The target is a putative ComF operon protein from Bacillota, or possibly one domain of it, and the binder is a nanobody of 120 residues.

Target sequence: MLKNYVEVAVAEVFDDVLAEIRKRKPDLCGCERCREDVMAIALNRLPPKYIATDKGEIFTSVDFSRVGGKAEIIANLIPAFELVDKRPRHVR

Starting nanobody: QVQLQESGGGLVQPGGSLRLSCAASGSIFRIIAMGWYRQAPGKQREQVATIFDFGFIDYADSVKGRFTISRDNAKNTVYLQMNSLKPEDTAVYYCNAYTEDKDGDVIQSWGQGTQVTVSS

Predicted starting complex, target first:
């Protein structure tokens, strides 16, 4: 199956970034819908890295050297979280 | 554009210490992250430490407990305190920044690099 490896990398760090932002914004929503909105904003701003994988493949550790690095992913997540926080698409 | 100026590199004996500095200047709307990467001869550039605007810090495993990144927001300056230096820390150290422009785009900038040499 075709997969964007950047999506795997973003998912790997997502909860850590959420937890860190919540230290300053305890009310920041982490529900599935807000997660999808944040992921979409960040992924649309990151260069994709498509790979061919076996169906159902699980990555036990992410190789951030295959993408632009961990810091680039986090740097794009931070503004994405802020944008979604301003206009959530659901009742918190 | 953002310009990054490193300083503080040099020659030091194993077990010694150095402090690197990097000042950001130019047209700065918002700094999301600043940090340090290094590249030894014949090796790929690797992340050393990054500090984000919410205070989140990410270290490479090889430097945890020996290196400390810190920031002076008033001066747009990041520091890397390097203690217990080993020969394997020998590299060119590059300052790196992620900035957000007024349109929301994230832009990466690099410094020119500063040499750190750990040798007896």
């Amino acid at each position: 199956m075709l997969k964007n490896y950047v999506e795997v990398a973003v998912a790997e760090v997502f909860d850590d970034v959420l937890a860190e932002i919540r230290k300053r914004k305890p009310d920041l929503c982490g529900c599935e819908r807000c997660r999808e909105d944040v992921m979409a904003i960040a992924l649309n701003r990151l260069p994709p890295k498509y790979i061919a994988t076996d169906k159902g493949e699980i990555f036990t550790s992410v190789d951030f050297s295959r993408v632009g690095g961990k810091a680039e992913i986090i740097a794009n997540l931070i503004p994405a979280f802020e944008l979604v926080d301003k206009r959530p698409r659901h009742v918190r | 554009q953002v310009q990054l100026q490193e300083s503080g590199g040099g020659l030091v004996q194993p077990g010694g210490s150095l402090r690197l500095s990097c000042a950001a200047s130019g047209s700065i709307f918002r700094i999301i992250a600043m940090g340090w990467y290094r590249q030894a001869p014949g090796k790929q550039r690797e992340q050393v430490a990054t500090i984000f605007d919410f205070g989140f810090i990410d270290y490479a495993d090889s430097v945890k407990g020996r290196f400390t990144i810190s920031r002076d927001n008033a001066k747009n300056t990041v520091y890397l305190q390097m203690n217990s230096l080993k020969p394997e820390d020998t590299a060119v150290y590059y300052c790196n920044a992620y900035t957000e422009d007024k349109d929301g785009d994230v832009i990466q900038s690099w410094g020119q690099g500063t040499q750190v040499t750990v040798s007896s």

The site is mostly helical. The target's Ile21, Ala71, Ile74, Ala75, Ile78 and Pro79 offer a nonpolar surface, accompanied by the charges of Glu20, Arg24, Arg45, Lys70, Glu72 and Glu82. Every structure and outcome here is a computed prediction, and none comes from an assay. Numbering runs sequentially along each chain. Each round mutates the working design, the best nanobody so far, which at first is the starting one.

Q: Where is the variant with R30K, F54L and F56H predicted to land relative to the working design?

A: Below it. In CDR1, Lys30 keeps arginine's salt bridge to the target's Glu82. In CDR2, Leu54 still packs but loses the backbone hydrogen bond to target Arg24, and His56 leaves target Ile74. The binder's Asp58 also lets go of target Lys70. No single mutation can be blamed.

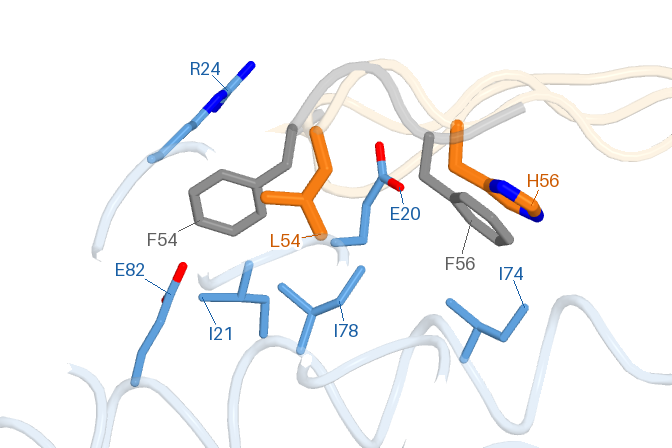
F54L and F56H near target Glu20, Ile21, Arg24 and Ile74, with old side chains gray, new ones orange and target residues blue. Here and below, any dashes link polar atoms that lie close in one sampled model; a bond that most other predictions lack is treated as absent in the text.

Q: True or false: R30T, F52L and D53Y together change predicted binding very little.

A: False; it deteriorates sharply. Threonine cannot replace Arg30's salt bridge, and CDR2 gives up the Phe52 ring that covers the target's Ala71, Ile74 and Ile78. Either might matter, but the model cannot place this variant reliably, so its contacts are unknown.

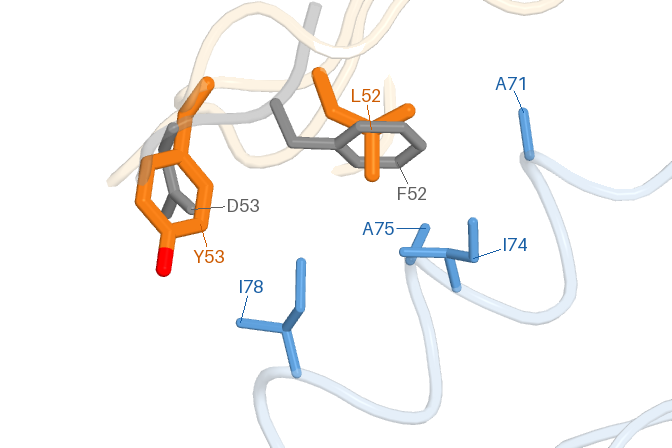
F52L and D53Y with target Ala71, Ile74, Ala75 and Ile78.

Q: If D58W, E100W and G104D were the only differences, would predicted binding remain the same?

A: No, it would decrease. Trp58 lies against the target's Lys70 but has no charge to pair with it. In CDR3, Trp100 removes a negative charge near target Glu82, while Asp104 loses glycine's backbone hydrogen bond to target Arg45. The lost polar links may outweigh that relief.

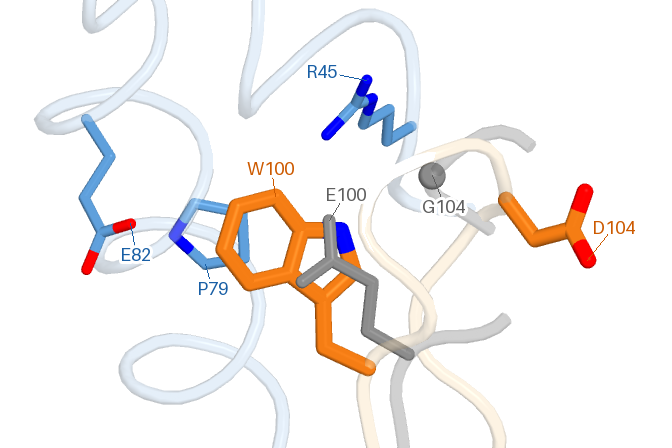
E100W and G104D with target Arg45, Pro79 and Glu82.

Q: Does V106F make the binder stick better in the model?

A: No, predicted binding gets worse. Phe106 in CDR3 meets the same target residues as valine, Ala75 and Asn76. However, the binder's Glu100 leaves target Pro79 and its Gly104 loses target Arg45, suggesting that the ring displaces the loop.

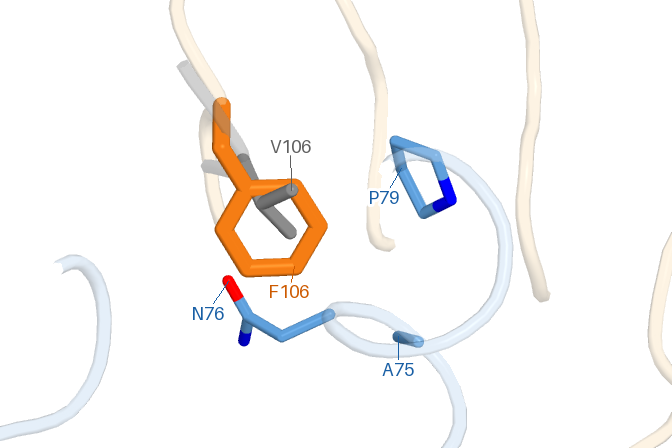
V106F with target Ala75, Asn76 and Pro79.

Q: Would the T50S variant be expected to bind less well than the working design?

A: No, about as well. Without threonine's methyl group, this CDR2 residue only grazes the target's Ala71, and the binder's Phe54 loses its backbone hydrogen bond. Neither contact seems essential, though the working design keeps Thr50.

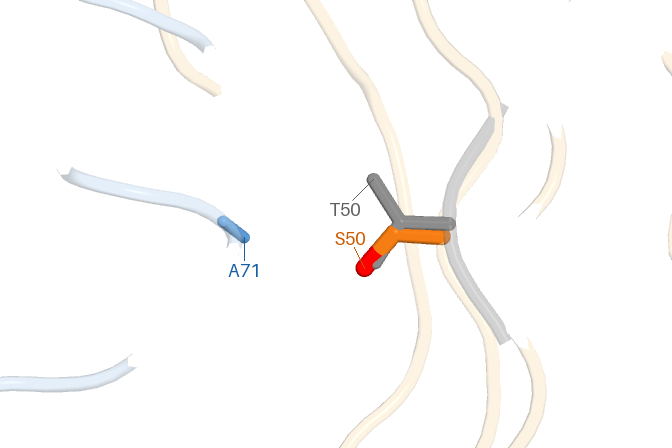
T50S beside target Ala71.

Q: What does F54W do to predicted recognition of the target?

A: Recognition suffers. Trp54 retains packing on the target's Arg24 and Ile78 but loses Ile21 and the backbone hydrogen bond. The binder's Ile32 and Phe52 also come off target Ile78, so the larger ring probably crowds out its neighbours.

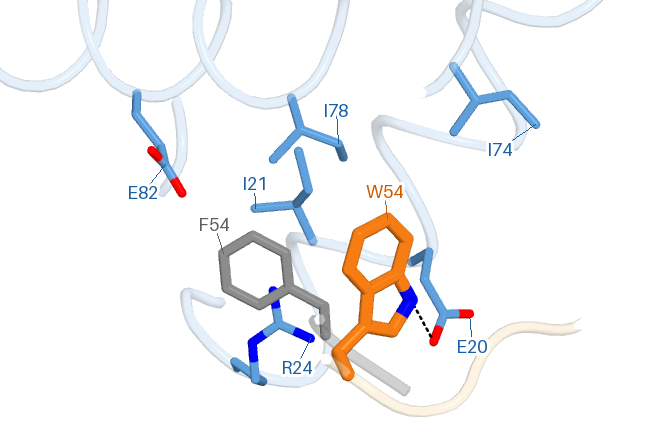
F54W with target Ile21, Arg24 and Ile78.

Q: Where does the model place the variant with F54V, F56M and V106H?

A: On par with the working design, which stays. Val54 keeps the backbone bond to the target's Arg24, Met56 extends to target Val17, and His106 hydrogen-bonds to target Arg45 and Asn76. The binder's Glu100 and Gly104 lose their holds, so gains and losses may cancel.

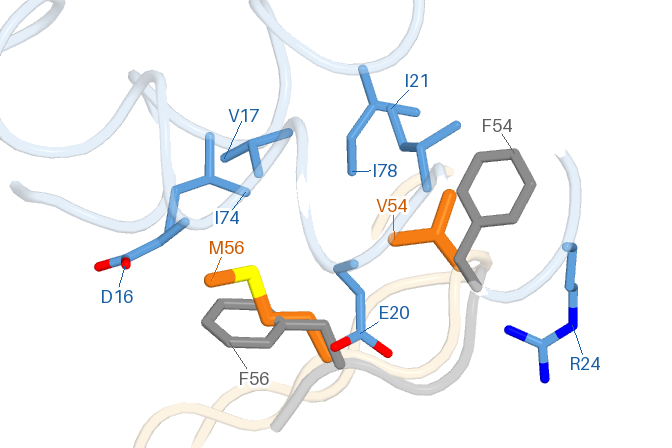
F54V and F56M with target Val17, Glu20, Ile21, Arg24 and Ile74.

Q: True or false: E100V, G104A and V106K leave predicted binding nearly unchanged.

A: False; it deteriorates. Val100 removes a like charge near the target's Glu82, Ala104 reaches target Leu83, and Lys106 pairs with target Glu72. Those look helpful, but the binder's Asp58 loses its salt bridge to target Lys70. The contacts explain this result only partly.

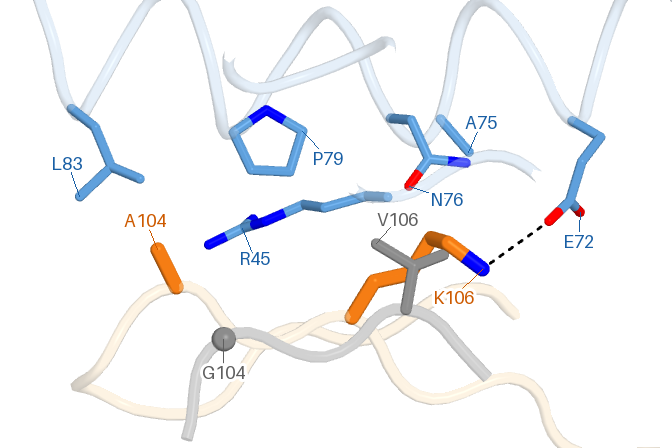
V106K and G104A with target Arg45, Glu72, Asn76 and Leu83.

Q: If F54Y were the only difference, would predicted binding remain the same?

A: No, it would increase, and this becomes the working design. Tyr54 keeps phenylalanine's packing on the target's Ile21, Arg24 and Ile78 and adds a hydrogen bond to Glu82. The new hydroxyl suits that carboxylate and is the likely source of the gain, even though the backbone bond to target Arg24 and the binder's Thr50 contact drop away.

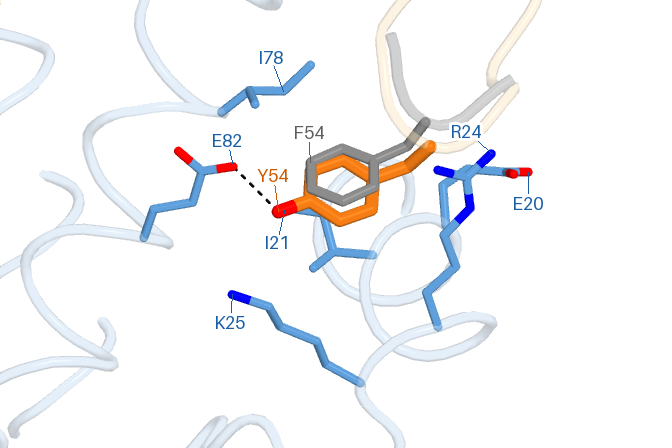
F54Y with target Ile21, Arg24, Ile78 and Glu82.

Q: Do F52H, F56L and G104E give a tighter predicted grip?

A: No, a weaker one. His52 hydrogen-bonds to the backbone of the target's Ala71 and Glu104 pairs with target Lys86, but Leu56 leaves target Ile74 and the binder's Asp53 nears the like charge of target Glu82. Burying polar histidine on a nonpolar patch may also cost more than its bond repays.

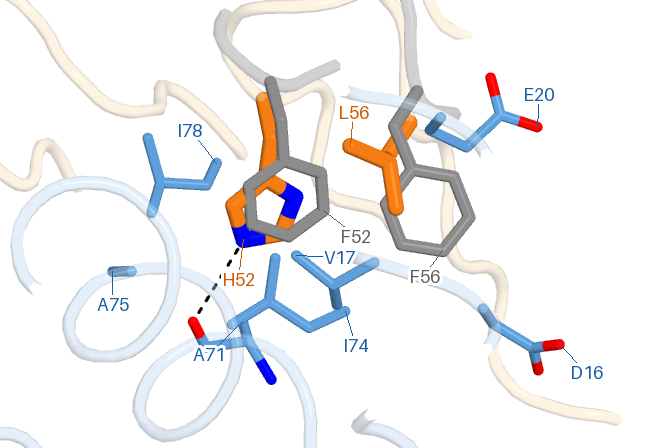
F52H and F56L with target Val17, Glu20, Ala71 and Ile74.

Q: Would a variant with F56I, Y98F and D105N be expected to bind less well?

A: No, better, and all three mutations join the working design. Ile56 trades the target's Ile74 for Ile78. In CDR3, Phe98 covers target Ala71, Glu72 and Ala75 as tyrosine does, and position 105 has no lasting contact before or after. The binder's Thr50 regains target Ala71, Phe52 adds target Ala75, and Tyr54 recovers the backbone bond. CDR2 seems to seat better, but the credit cannot be assigned from this round.

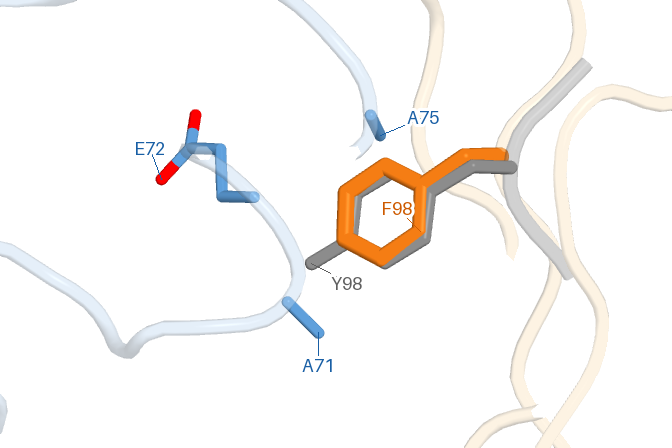
Y98F with target Ala71, Glu72 and Ala75.

Q: How do F52V, D53L and Y54H affect modelled recognition?

A: It suffers badly. Of the ring's partners on the target, Val52 keeps only Ile74. His54 holds only target Arg24, giving up Ile21, Lys25, Ile78 and Glu82. Leu53 does reach target Ile78, but probably cannot make up for so much uncovered surface.

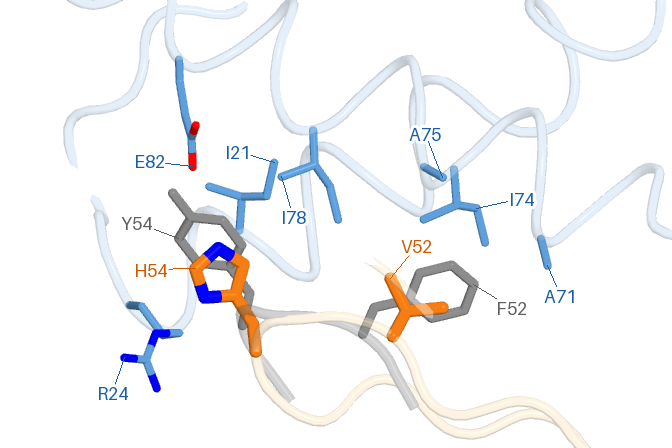
Y54H and F52V with target Arg24, Ile74, Ile78 and Glu82.

Q: Where is the Y54M variant predicted to land?

A: Far below the working design. Met54 keeps the target's Ile21 and the backbone bond to Arg24, but loses the remaining packing and the hydrogen bond to Glu82. A flexible nonpolar chain apparently cannot replace a ring tipped with a hydroxyl.

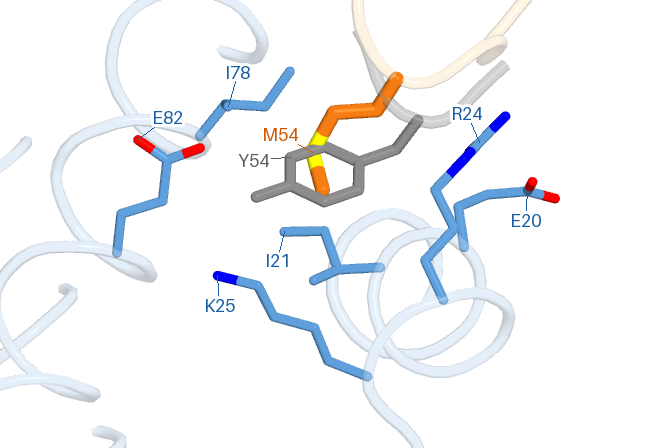
Y54M with target Ile21, Arg24, Ile78 and Glu82.

Q: True or false: I32L, Y54R and F98K make little difference to computed binding.

A: False; it falls steeply. Leu32 in CDR1 keeps the target's Pro79 but loses Ala75 and Ile78. Arg54 and Lys98 form salt bridges with target Glu82 and Glu72, yet Arg54 abandons tyrosine's packing and sits near the positive target Arg24. Charge pairs seem a poor exchange for nonpolar fit here.

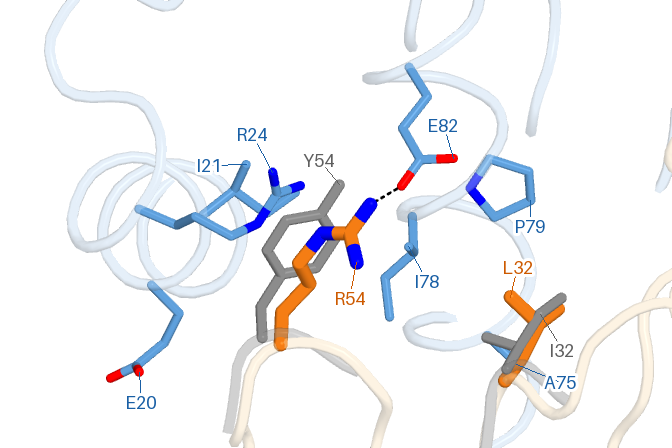
Y54R and I32L with target Arg24, Ala75, Ile78, Pro79 and Glu82.

Q: With F98Y as the only difference, would predicted binding stay the same?

A: Yes, about the same, and Phe98 stays. Both rings cover the target's Ala71, Glu72 and Ala75. This suggests that the earlier three-mutation gain owes more to F56I, D105N or both than to Y98F.

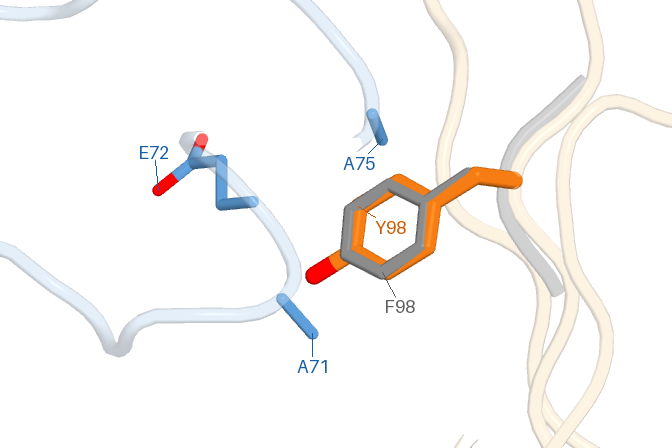
F98Y with target Ala71, Glu72 and Ala75.

Q: Do I32A, Y54I and F98K help the binder stick in the model?

A: No, predicted binding is much worse. Ala32 appears too short to reach the target, Ile54 touches only target Glu20 and Ile78, and Lys98 again pairs with target Glu72. Extra packing by the binder's Ile56 does not rescue the combination.

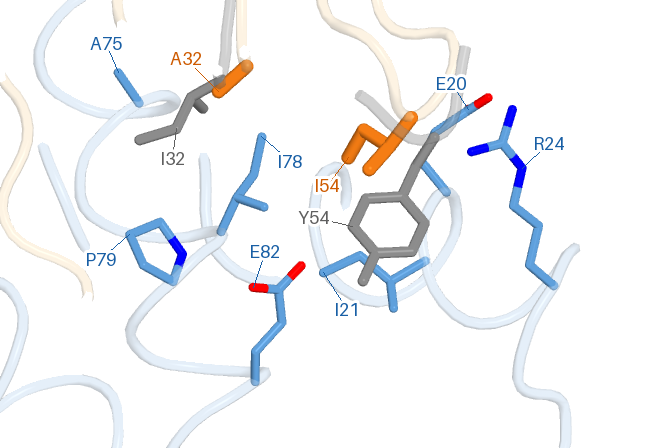
Y54I and I32A with target Glu20, Ala75, Ile78 and Pro79.

Q: Would Y54R alone be expected to bind less well?

A: Yes, less well. Arg54 forms a salt bridge with the target's Glu82 and touches Ile21, but loses Arg24, Lys25 and Ile78. Reaching the carboxylate is apparently not enough without the ring's packing. The drop is milder than when I32L and F98K accompany it, so that pair probably adds a cost.

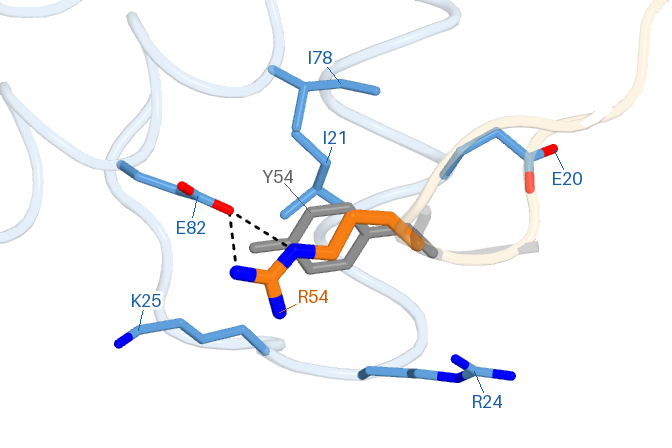
Y54R with target Ile21, Arg24, Ile78 and Glu82.

Q: What happens to predicted recognition with Y54K, G55S and D58E?

A: It suffers greatly. Lys54 pairs with the target's Glu82 but loses Arg24 and Lys25. Next door, Ser55 hydrogen-bonds to target Arg24, and Glu58 preserves the bridge to target Lys70. Losing tyrosine is a plausible cause, though the contacts hardly explain so large a fall.

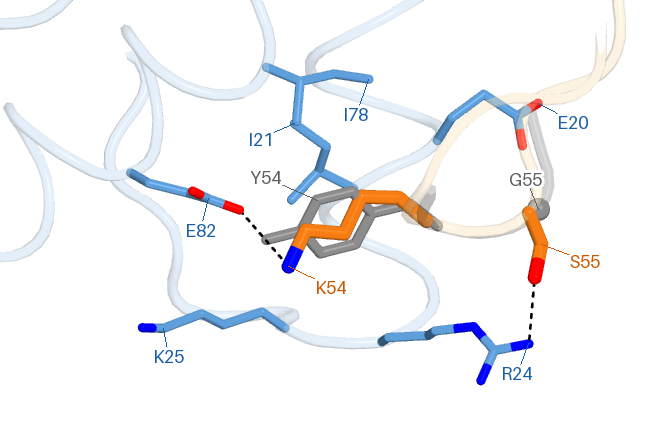
Y54K and G55S with target Ile21, Arg24, Ile78 and Glu82.

Q: Where does the model put F52Y relative to the working design?

A: On par, so Phe52 stays. Tyr52 still covers the target's Ala71, Ile74 and Ile78, while losing Ala75. Its hydroxyl finds no hydrogen-bond partner on the target, which may be why it brings no gain.

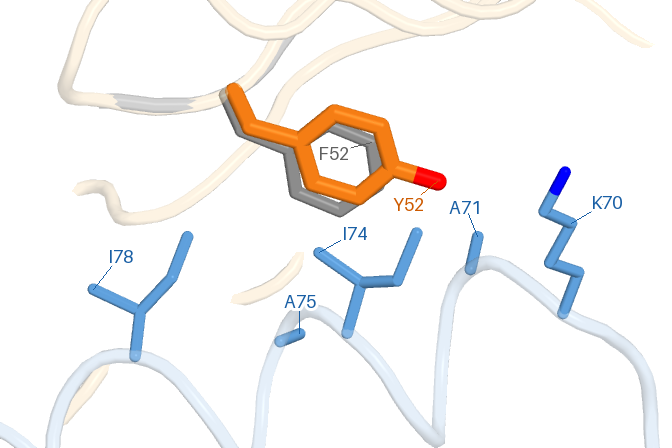
F52Y with target Ala71, Ile74, Ala75 and Ile78.

The best design overall carries F54Y, F56I, Y98F and D105N. It is predicted to bind far better than the starting nanobody, and its interface is modelled with confidence.

Final nanobody: QVQLQESGGGLVQPGGSLRLSCAASGSIFRIIAMGWYRQAPGKQREQVATIFDYGIIDYADSVKGRFTISRDNAKNTVYLQMNSLKPEDTAVYYCNAFTEDKDGNVIQSWGQGTQVTVSS

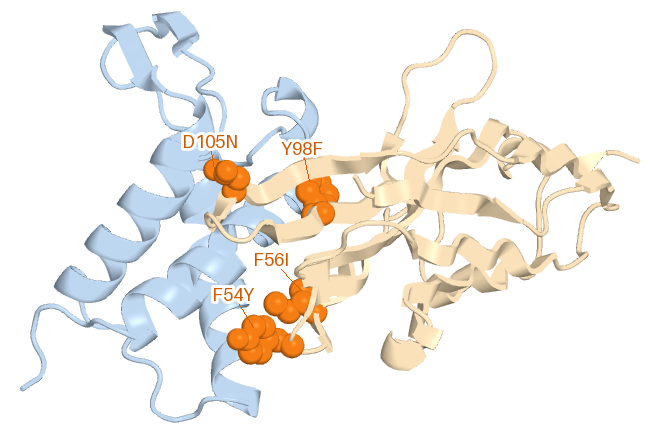
The final complex, with the target pale blue, the binder pale orange and side chains that differ from the start as orange spheres.

For this target, the predictions favor close nonpolar packing with a few well-placed polar links. The clearest preference is tyrosine at binder position 54, which spans the target's Ile21, Arg24 and Ile78 and hydrogen-bonds to Glu82. Phenylalanine or tyrosine serves at binder positions 52 and 98, over the surface around target Ala71. The best design also has isoleucines at 32 and 56 against target Ile78, and a compact valine at 106. It keeps salt bridges from its Arg30 to target Glu82 and its Asp58 to target Lys70, along with Gly104's backbone bond to target Arg45, though none of these is tested alone.

The predictions disfavor tryptophan, methionine or arginine at binder position 54 and phenylalanine at 106. Combinations that shrink position 32 or 52, or that trade packing for new salt bridges, also fare poorly in the model.